On this target, the feature to notice first is a tryptophan on a helix near the start of the chain: a broad, flat, mostly greasy side chain within reach of a binder. The target is a DUF2384 domain-containing protein from Aeromicrobium, and the stretch used here may be only one domain of it.

Target sequence: MTDPTEKWRQAFRDLQARLLESGVLDLETLRSQRRDPNTAATADWARTQGSAVLVLADAAGPVYPTFQFTDTGDLRPELAPHVAVLQDAGLSPWLVWAWLTEPVALLSGDVPEQIMVTNPRRAGRAVRRYADRYRVGG

The binder is a 64-residue miniprotein that places two helices against the site.

Starting binder sequence: LEGLTKKQRDAKIKELRVVMKDVQKEYDAMKAAGVPANSKPVVDDAQALEFLGSHATYLENENQ

The two are predicted to dock like this:
Amino acid sequence: MTDPTEKWRQAFRDLQARLLESGVLDLETLRSQRRDPNTAATADWARTQGSAVLVLADAAGPVYPTFQFTDTGDLRPELAPHVAVLQDAGLSPWLVWAWLTEPVALLSGDVPEQIMVTNPRRAGRAVRRYADRYRVGG
Amino acid sequence: LEGLTKKQRDAKIKELRVVMKDVQKEYDAMKAAGVPANSKPVVDDAQALEFLGSHATYLENENQ
């Protein structure tokens, strides 16, 4: 039997590596896509989006999962409200990222971020049901 | 996490509590030693604690 703490650390590192492989933007890359005048403007914009934007702390500064943006660096409007629901419920950003971008049982193996365009009512119900599982005091 | 029995959930919660305590202790020791908050080991532990907390909450809510 291995150390359970090291087992959990490794599982979390593996999850992080898998998600990071799918892509992140650093602040300068996001600035460039958005054509903001400087990274301070981009950071301020991200701050005003609140819980609708998914951001991960990194030693070199914040990084933003790529899947949440349009090709002009705006938040995808079909996703942003659901990211907010999940983060407001208290989910770790890594868990929000994994759930939205990987096949889930609640949707019979469909990937939530993909069906939010094709079946928004079903996606919305799934998001609320999943978020409710994480609310403290529920 | 889905599909677990109550007994399996209880066991997972106990394990998560042990892991959370160990990671919290390491995190607190680094902060007391003055390790910068934006350093990789501190950021890694903060993210791990947040992730573990999410799973613990999920399992506790399933046991309600």

The tryptophan is W8 of the target. Around it lie P4, T5, R9, F12 and L15, then a second patch with S92, P93, W94 and L95, and a third with R133, Y134 and V136. In the starting model, binder residues L16 and V19 on helix 1 and L52 on helix 2 all pack against W8. Binder Q47 and F51 reach F12 and W94, while Y58, N61 and E62 meet the region around R133.

Everything below, the structures as well as the binding effects, comes from structure-based prediction and not from measurement. Each mutant is compared with the reference, meaning the best design so far. At first, that is the starting binder.

## Trial 1: positions 16, 19 and 58

The triple replacement L to A at position 16, V to L at position 19 and Y to L at position 58 appears, in the predictions, to impair binding to the target severely. In the reference, L16 packs on target W8, V19 on P4, T5 and W8, and Y58 on R133 and Y134. In the mutant, the model no longer settles on a trustworthy placement, so no new contacts can be read. Lost side-chain bulk at positions 16 and 58 may contribute, but the three changes can't be separated. The reference stays as it was.

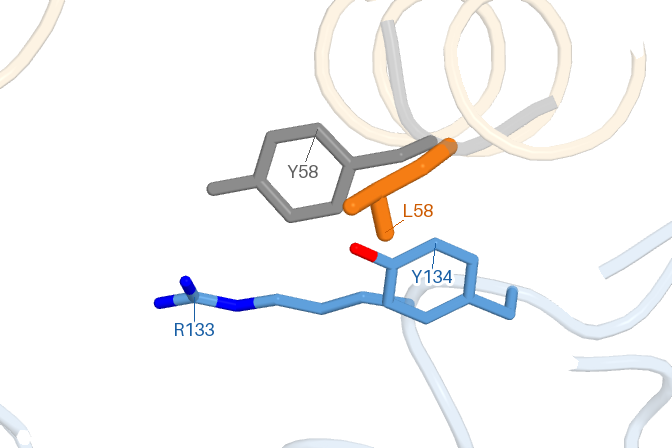
Y to L at position 58, laid onto the earlier design's pose near target R133 and Y134, with the old side chain gray, the new one orange and the target's residues blue. Dashes in these pictures mark polar contacts in a single prediction; the discussion ignores those that don't recur across predictions.

## Trial 2: position 16

Curator note: with L to D at position 16 in place, the binder plausibly binds the target much worse, as modelled. This is a single replacement on helix 1, so the effect belongs to it alone. The reference leucine packs on target W8; with aspartate there, the prediction loses a dependable pose. A likely reason is that a charged side chain is a poor partner for a large aromatic surface. The reference is unchanged.

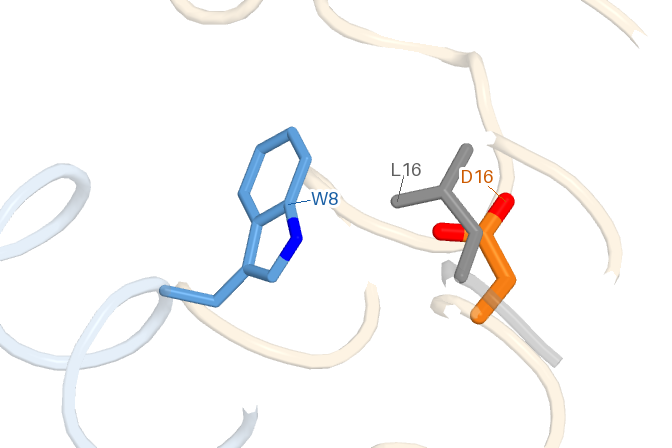
L to D at position 16, laid onto the earlier design's pose, with target W8.

## Trial 3: position 55

If H to I at position 55 is tested, it should come out ahead of the reference, according to the prediction. H55, on helix 2, makes only a glancing contact with target L95, whereas I55 packs on it properly. The mutant also gains a hydrogen bond from binder E15 to W8, and gives up packing of D22 on T5, E50 on P93 and F51 on S92. The gain probably reflects a greasy side chain meeting a greasy neighbor. This mutant becomes the new reference, so I55 is carried forward.

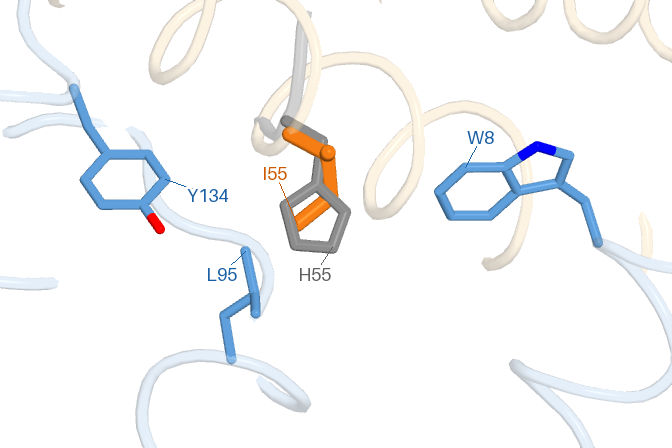
H to I at position 55, with target W8, L95 and Y134.

## Trial 4: positions 22, 47 and 52

For D to S at position 22, Q to K at position 47 and L to N at position 52, predicted binding to the target is far lower. In the reference, D22 hydrogen-bonds to target T5. Q47 packs on F12 and W94, and hydrogen-bonds to Q16 and to the backbone of A57. L52 packs on W8. The mutant yields no reliable pose. Putting polar asparagine where leucine met W8 could be part of the problem, but nothing here isolates it from the other two replacements. The reference stands.

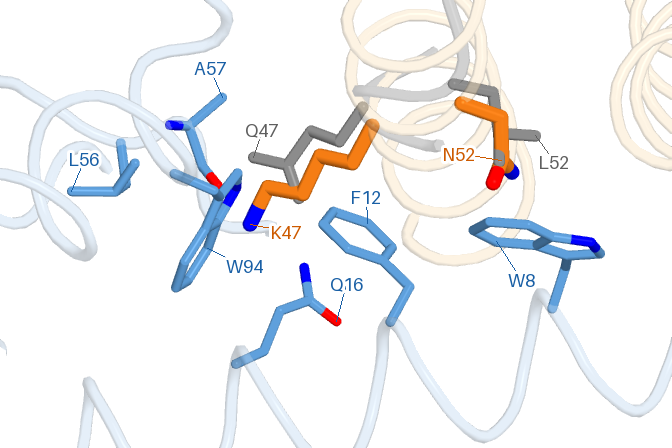
Q to K at position 47 and L to N at position 52, laid onto the earlier design's pose, with target W8, F12, Q16, L56, A57 and W94.

## Trial 5: position 48

After A to F at position 48, the predicted affinity for the target is higher. A48 sits on helix 2 and packs only on target F12. F48 keeps that contact and adds W8 and R9. Binder F51 also comes to pack on W8, while E15 stops packing there. The simplest inference is size: a larger hydrophobic side chain covers more of the target than alanine can. F48 is carried forward in the new reference.

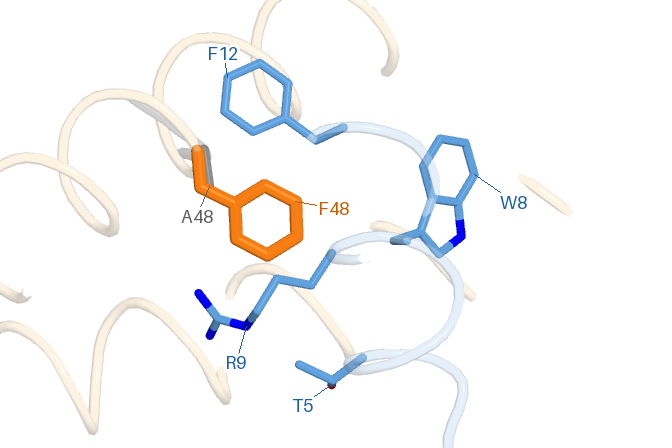
A to F at position 48, with target T5, W8, R9 and F12.

## Trial 6: positions 15, 39 and 58

E to N at position 15, S to A at position 39 and Y to N at position 58 together appear to impair binding strongly in the model. In the reference, E15 on helix 1 packs on target P4 and hydrogen-bonds to W8. S39, in the loop, scarcely reaches A59. Y58 packs on R133 and Y134. No credible pose survives in the mutant. Asparagine has much less surface than tyrosine to offer at position 58, which may matter, but the blame can't be assigned. The reference does not change.

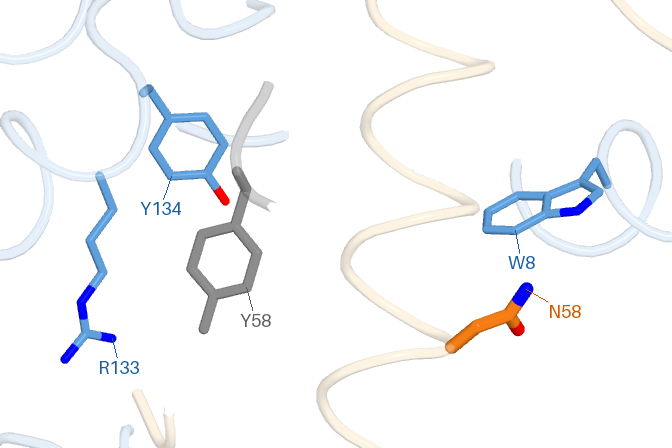
Y to N at position 58, laid onto the earlier design's pose, with target W8, R133 and Y134.

## Trial 7: position 38

Curator note: with N to L at position 38 in place, the binder plausibly binds the target worse, by prediction. This loop residue has only a marginal contact with target A59, and the leucine has the same. The listed contacts therefore don't explain the drop. The reference keeps N38.

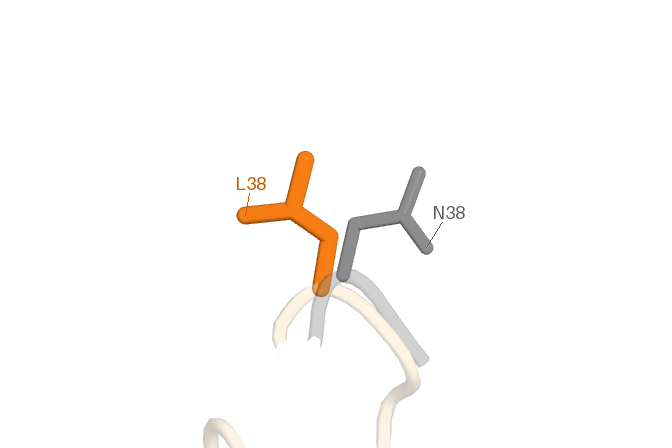
N to L at position 38, where no target residue is close enough to be drawn.

## Trial 8: position 47

If Q to W at position 47 is tested, it should come out behind the reference, the model suggests. In the reference, Q47 packs on target F12 and W94 and hydrogen-bonds to the backbone of A57. W47 packs on more residues, namely F12, L56, A57, P93 and W94, but the hydrogen bond is gone. The added aromatic surface apparently doesn't repay the lost polar contact. The reference keeps Q47.

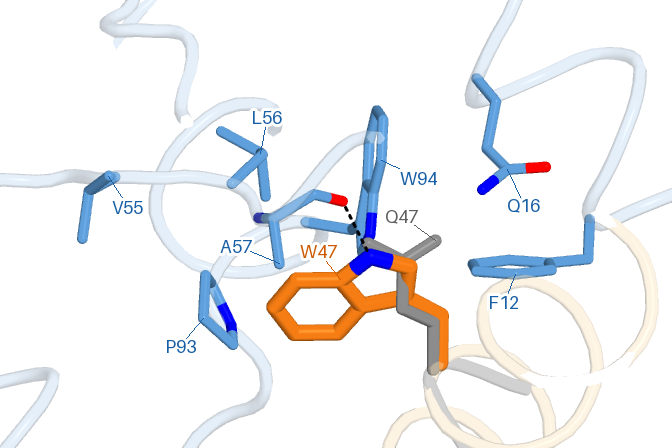
Q to W at position 47, with target F12, Q16, V55, L56, A57, P93 and W94.

## Trial 9: position 55

For I to F at position 55, predicted binding to the target is lower. The reference isoleucine packs on both W8 and L95 of the target; phenylalanine keeps W8 and loses L95. Also lost are a salt bridge from binder E2 to R133 and the hydrogen bond from E15 to W8. The larger ring seems to fit this spot less well than isoleucine. I55 remains in the reference.

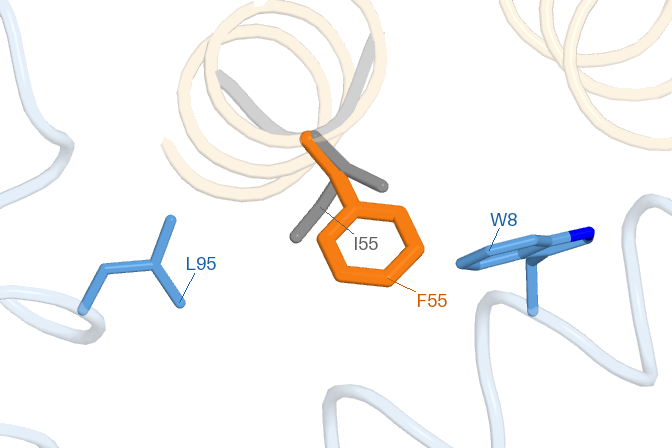
I to F at position 55, with target W8 and L95.

## Trial 10: position 18

After V to A at position 18, the predicted affinity for the target is about the same. This helix 1 residue has no steady contact with the target, either as valine or as alanine. With no contact to lose, a level result is unsurprising. The reference keeps V18.

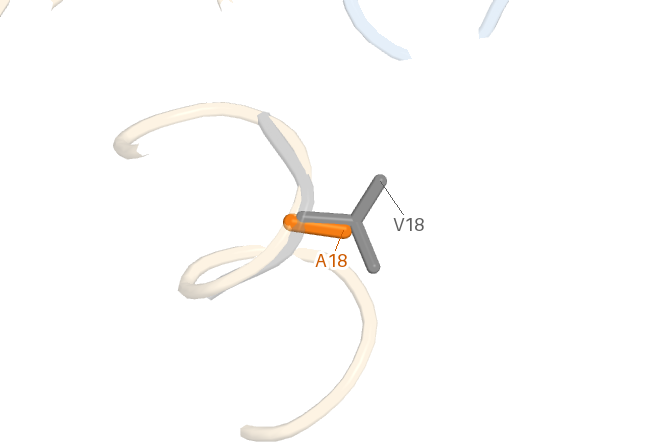
V to A at position 18, where no target residue is close enough to be drawn.

## Trial 11: position 23

V to Y at position 23 appears to impair binding to the target badly, in the prediction. V23, on helix 1, only grazes target T5 and R9, and Y23 packs on both. Yet contacts vanish elsewhere: the salt bridges from E2 to R133 and from E26 to R9, and the packing of I55 on L95. One inference is that the bulkier tyrosine disturbs the rest of the interface more than its own contacts help. The reference is unchanged.

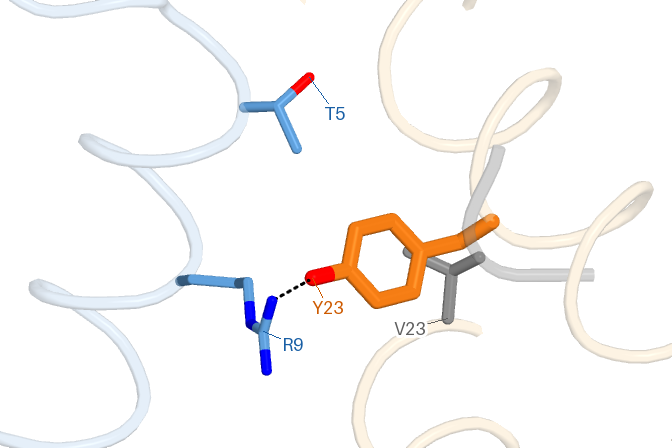
V to Y at position 23, with target T5 and R9.

## Trial 12: position 26

Curator note: with E to L at position 26 in place, the binder plausibly binds the target about the same, as computed. E26, on helix 1, forms a salt bridge with target R9, and L26 hardly touches it. The mutant also loses the hydrogen bond from D22 to T5, while gaining one from Q47 to W94 and packing of E62 on R133. These changes may offset one another. They also suggest that losing the E26 salt bridge would not, by itself, account for the large drop with Y23. The reference keeps E26.

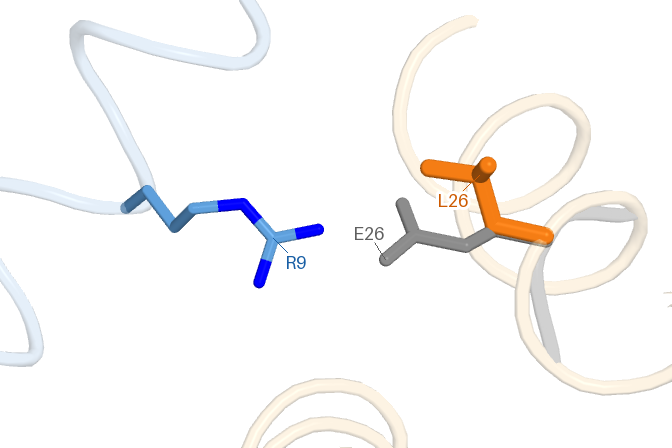
E to L at position 26, with target R9.

## Trial 13: positions 48, 54 and 55

If F to L at position 48, S to N at position 54 and I to N at position 55 are tested together, the mutant should come out far behind the reference, on the predicted evidence. F48 packs on target W8, R9 and F12. S54 hydrogen-bonds to the backbone of S92 and packs on Y134. I55 packs on W8 and L95. The mutant has no pose worth trusting. Polar asparagine is an unlikely substitute for isoleucine beside W8 and L95, though this trial alone can't single it out. The reference holds.

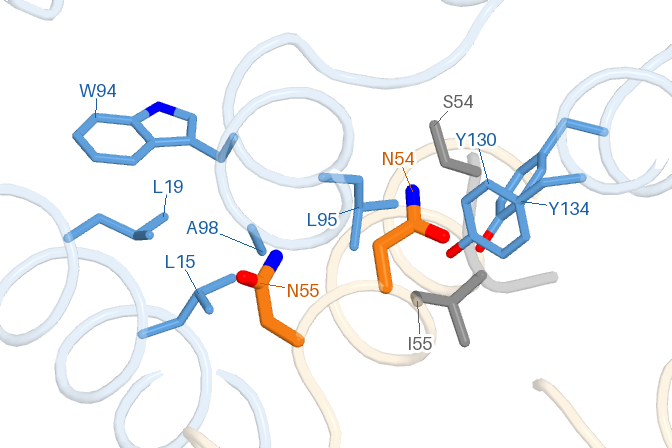
S to N at position 54 and I to N at position 55, laid onto the earlier design's pose, with target L15, L19, W94, L95, A98, Y130 and Y134.

## Trial 14: position 57

For T to I at position 57, predicted binding to the target is steady. Threonine and isoleucine both pack on target Y134 and V136 from helix 2. With the same partners before and after, the contacts give no reason to expect a change. The reference keeps T57.

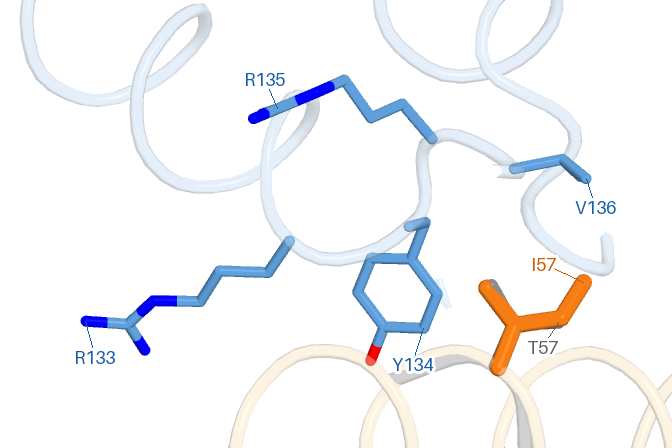
T to I at position 57, with target R133, Y134, R135 and V136.

## Trial 15: position 40

After K to E at position 40, the predicted affinity for the target is about the same, even though the charge is reversed. Either side chain, at the start of helix 2, scarcely reaches target A59. Binder Q47 gains a hydrogen bond to W94, with no visible benefit. The small role of position 40 at the interface fits the level result. The reference keeps K40.

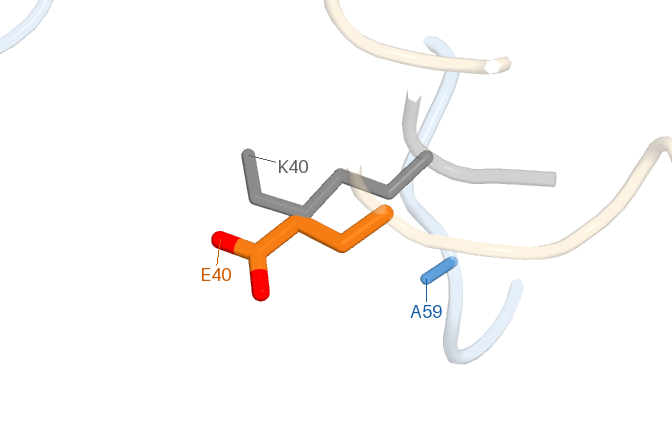
K to E at position 40, with target A59.

## Trial 16: positions 12, 47 and 57

K to I at position 12, Q to N at position 47 and T to I at position 57 together appear to improve binding to the target in the prediction. K12, on helix 1, has no steady target contact, whereas I12 packs on W8. N47 keeps what Q47 had: packing on F12 and W94, and a hydrogen bond to the backbone of A57. I57 keeps Y134 and V136, and was level when tried alone. The new hydrophobic contact with W8 is a plausible source of the gain, but positions 12 and 47 were not tested separately. All three replacements enter the new reference.

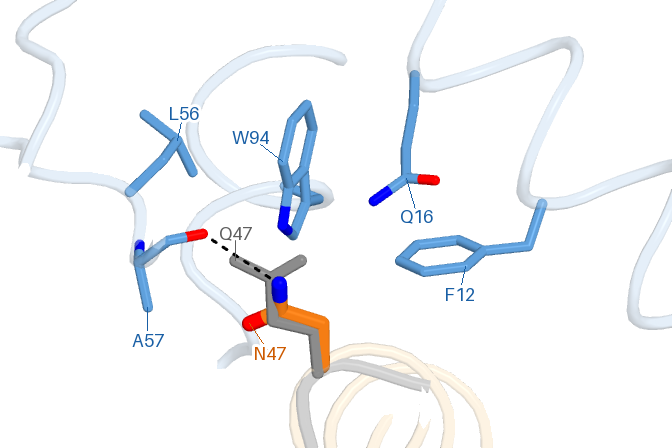
Q to N at position 47, with target F12, Q16, L56, A57 and W94.

## Trial 17: positions 2, 48 and 61

Curator note: with E to T at position 2, F to E at position 48 and N to Q at position 61 in place, the binder plausibly binds the target much worse, by prediction. T2 still only grazes the target, around A105 to S108. E48 gains a salt bridge with R9 but loses W8 and F12. N61 hydrogen-bonds to the backbone of R133 and R135; in the mutant, the backbone of Q61 bonds to R133 instead. Charge in place of a hydrophobic ring at position 48 is a likely contributor, not a proven one. The reference stays.

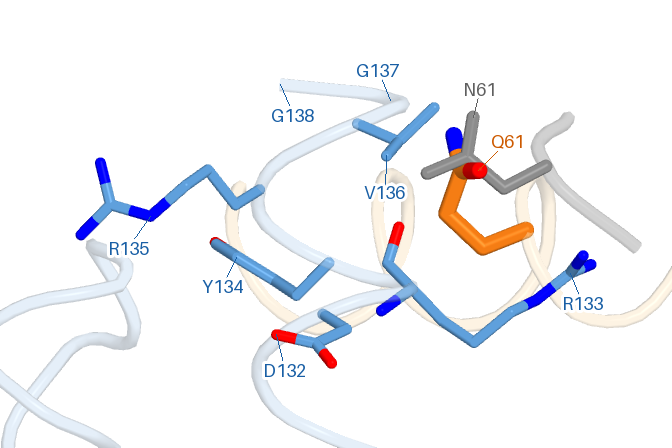
N to Q at position 61, with target D132, R133, Y134, R135, V136, G137 and G138.

## Trial 18: position 48

If F to L at position 48 is tested, it should come out about level with the reference, the model predicts. L48 still packs on target R9 and F12 but loses W8, and binder F51 also stops packing on W8. A sizeable hydrophobic side chain, aromatic or not, seems to be enough here. It also makes this replacement a less likely culprit in the earlier triple mutant with N54 and N55. The reference keeps F48.

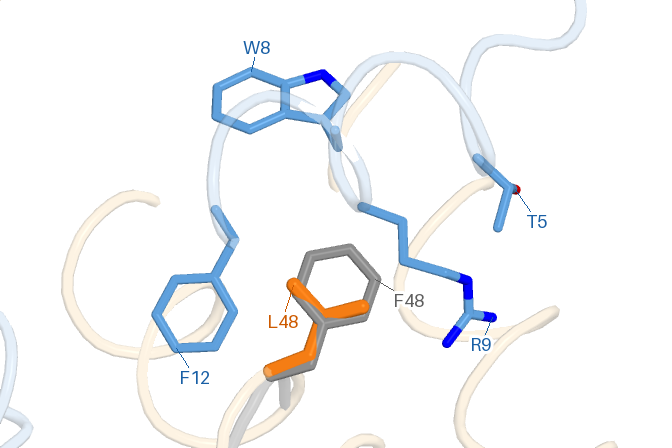
F to L at position 48, with target T5, W8, R9 and F12.

## Trial 19: positions 22, 47 and 54

For D to H at position 22, N to W at position 47 and S to L at position 54, predicted binding to the target is far lower. H22 packs on T5 where D22 hydrogen-bonded to it. W47 packs on F12, S92, P93 and W94 but loses the hydrogen bond to the backbone of A57. L54 turns to L95 and W99, giving up the backbone of S92 and Y134. The whole pose shifts, and V19 no longer packs on W8. Lost polar contacts may contribute, but the three replacements can't be untangled. The reference is kept.

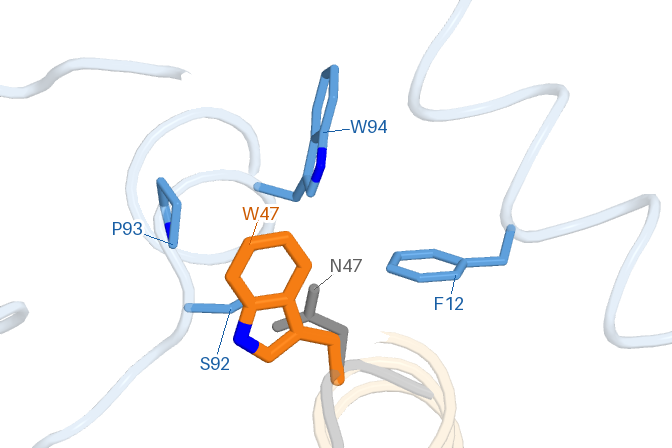
N to W at position 47, the old binder laid onto the new pose, with target F12, S92, P93 and W94.

## The design that remains

The overall best is the mutant with I12, N47 and I57, which also carries I55 and F48 from earlier trials. It is predicted to bind far better than the starting binder.

Final binder sequence: LEGLTKKQRDAIIKELRVVMKDVQKEYDAMKAAGVPANSKPVVDDANFLEFLGSIAIYLENENQ

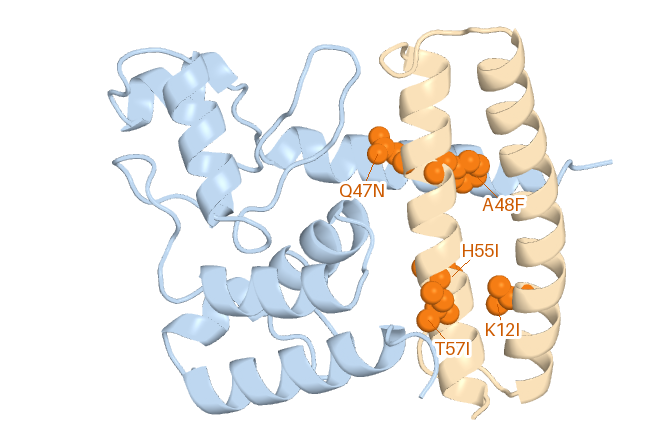
The whole final complex, target pale blue and binder pale orange, with the side chains that differ from the start shown as orange spheres.

## What this target wants from a binder

The predictions favor a greasy cluster around target W8. In the final model, I12, L16, V19, F48, F51, L52 and I55 all pack on it. Position 16 gives the clearest warning, since aspartate alone there ruins the modelled complex. Position 55 favors isoleucine, which reaches both W8 and L95, over histidine or phenylalanine. Position 48 favors a large hydrophobic side chain, with phenylalanine and leucine about equal; glutamate did badly, though only in company.

Position 47 calls for a modest polar side chain that packs on F12 and W94 while holding the backbone of A57. Glutamine and asparagine both do this. Tryptophan loses the hydrogen bond and is predicted to be worse, even alone.

Near R133 and Y134, the final model relies on Y58, N61 and E62, with S54 bonding to the backbone of S92. Mutants changed at 54, 58 or 61 all fared badly, but always alongside other replacements, so keeping these residues is prudent, not proven. Position 57 accepts threonine or isoleucine.

Some positions look tolerant: 18 and 40 barely matter in the predictions, and even the salt bridge from E26 to R9 can be given up. Position 38 is less forgiving, for reasons the contacts don't show. The main things to avoid are charge against W8, bulk at position 23, and the assumption that more contacts mean a better binder. Y23 and W47 both gained packing and were still predicted to bind worse.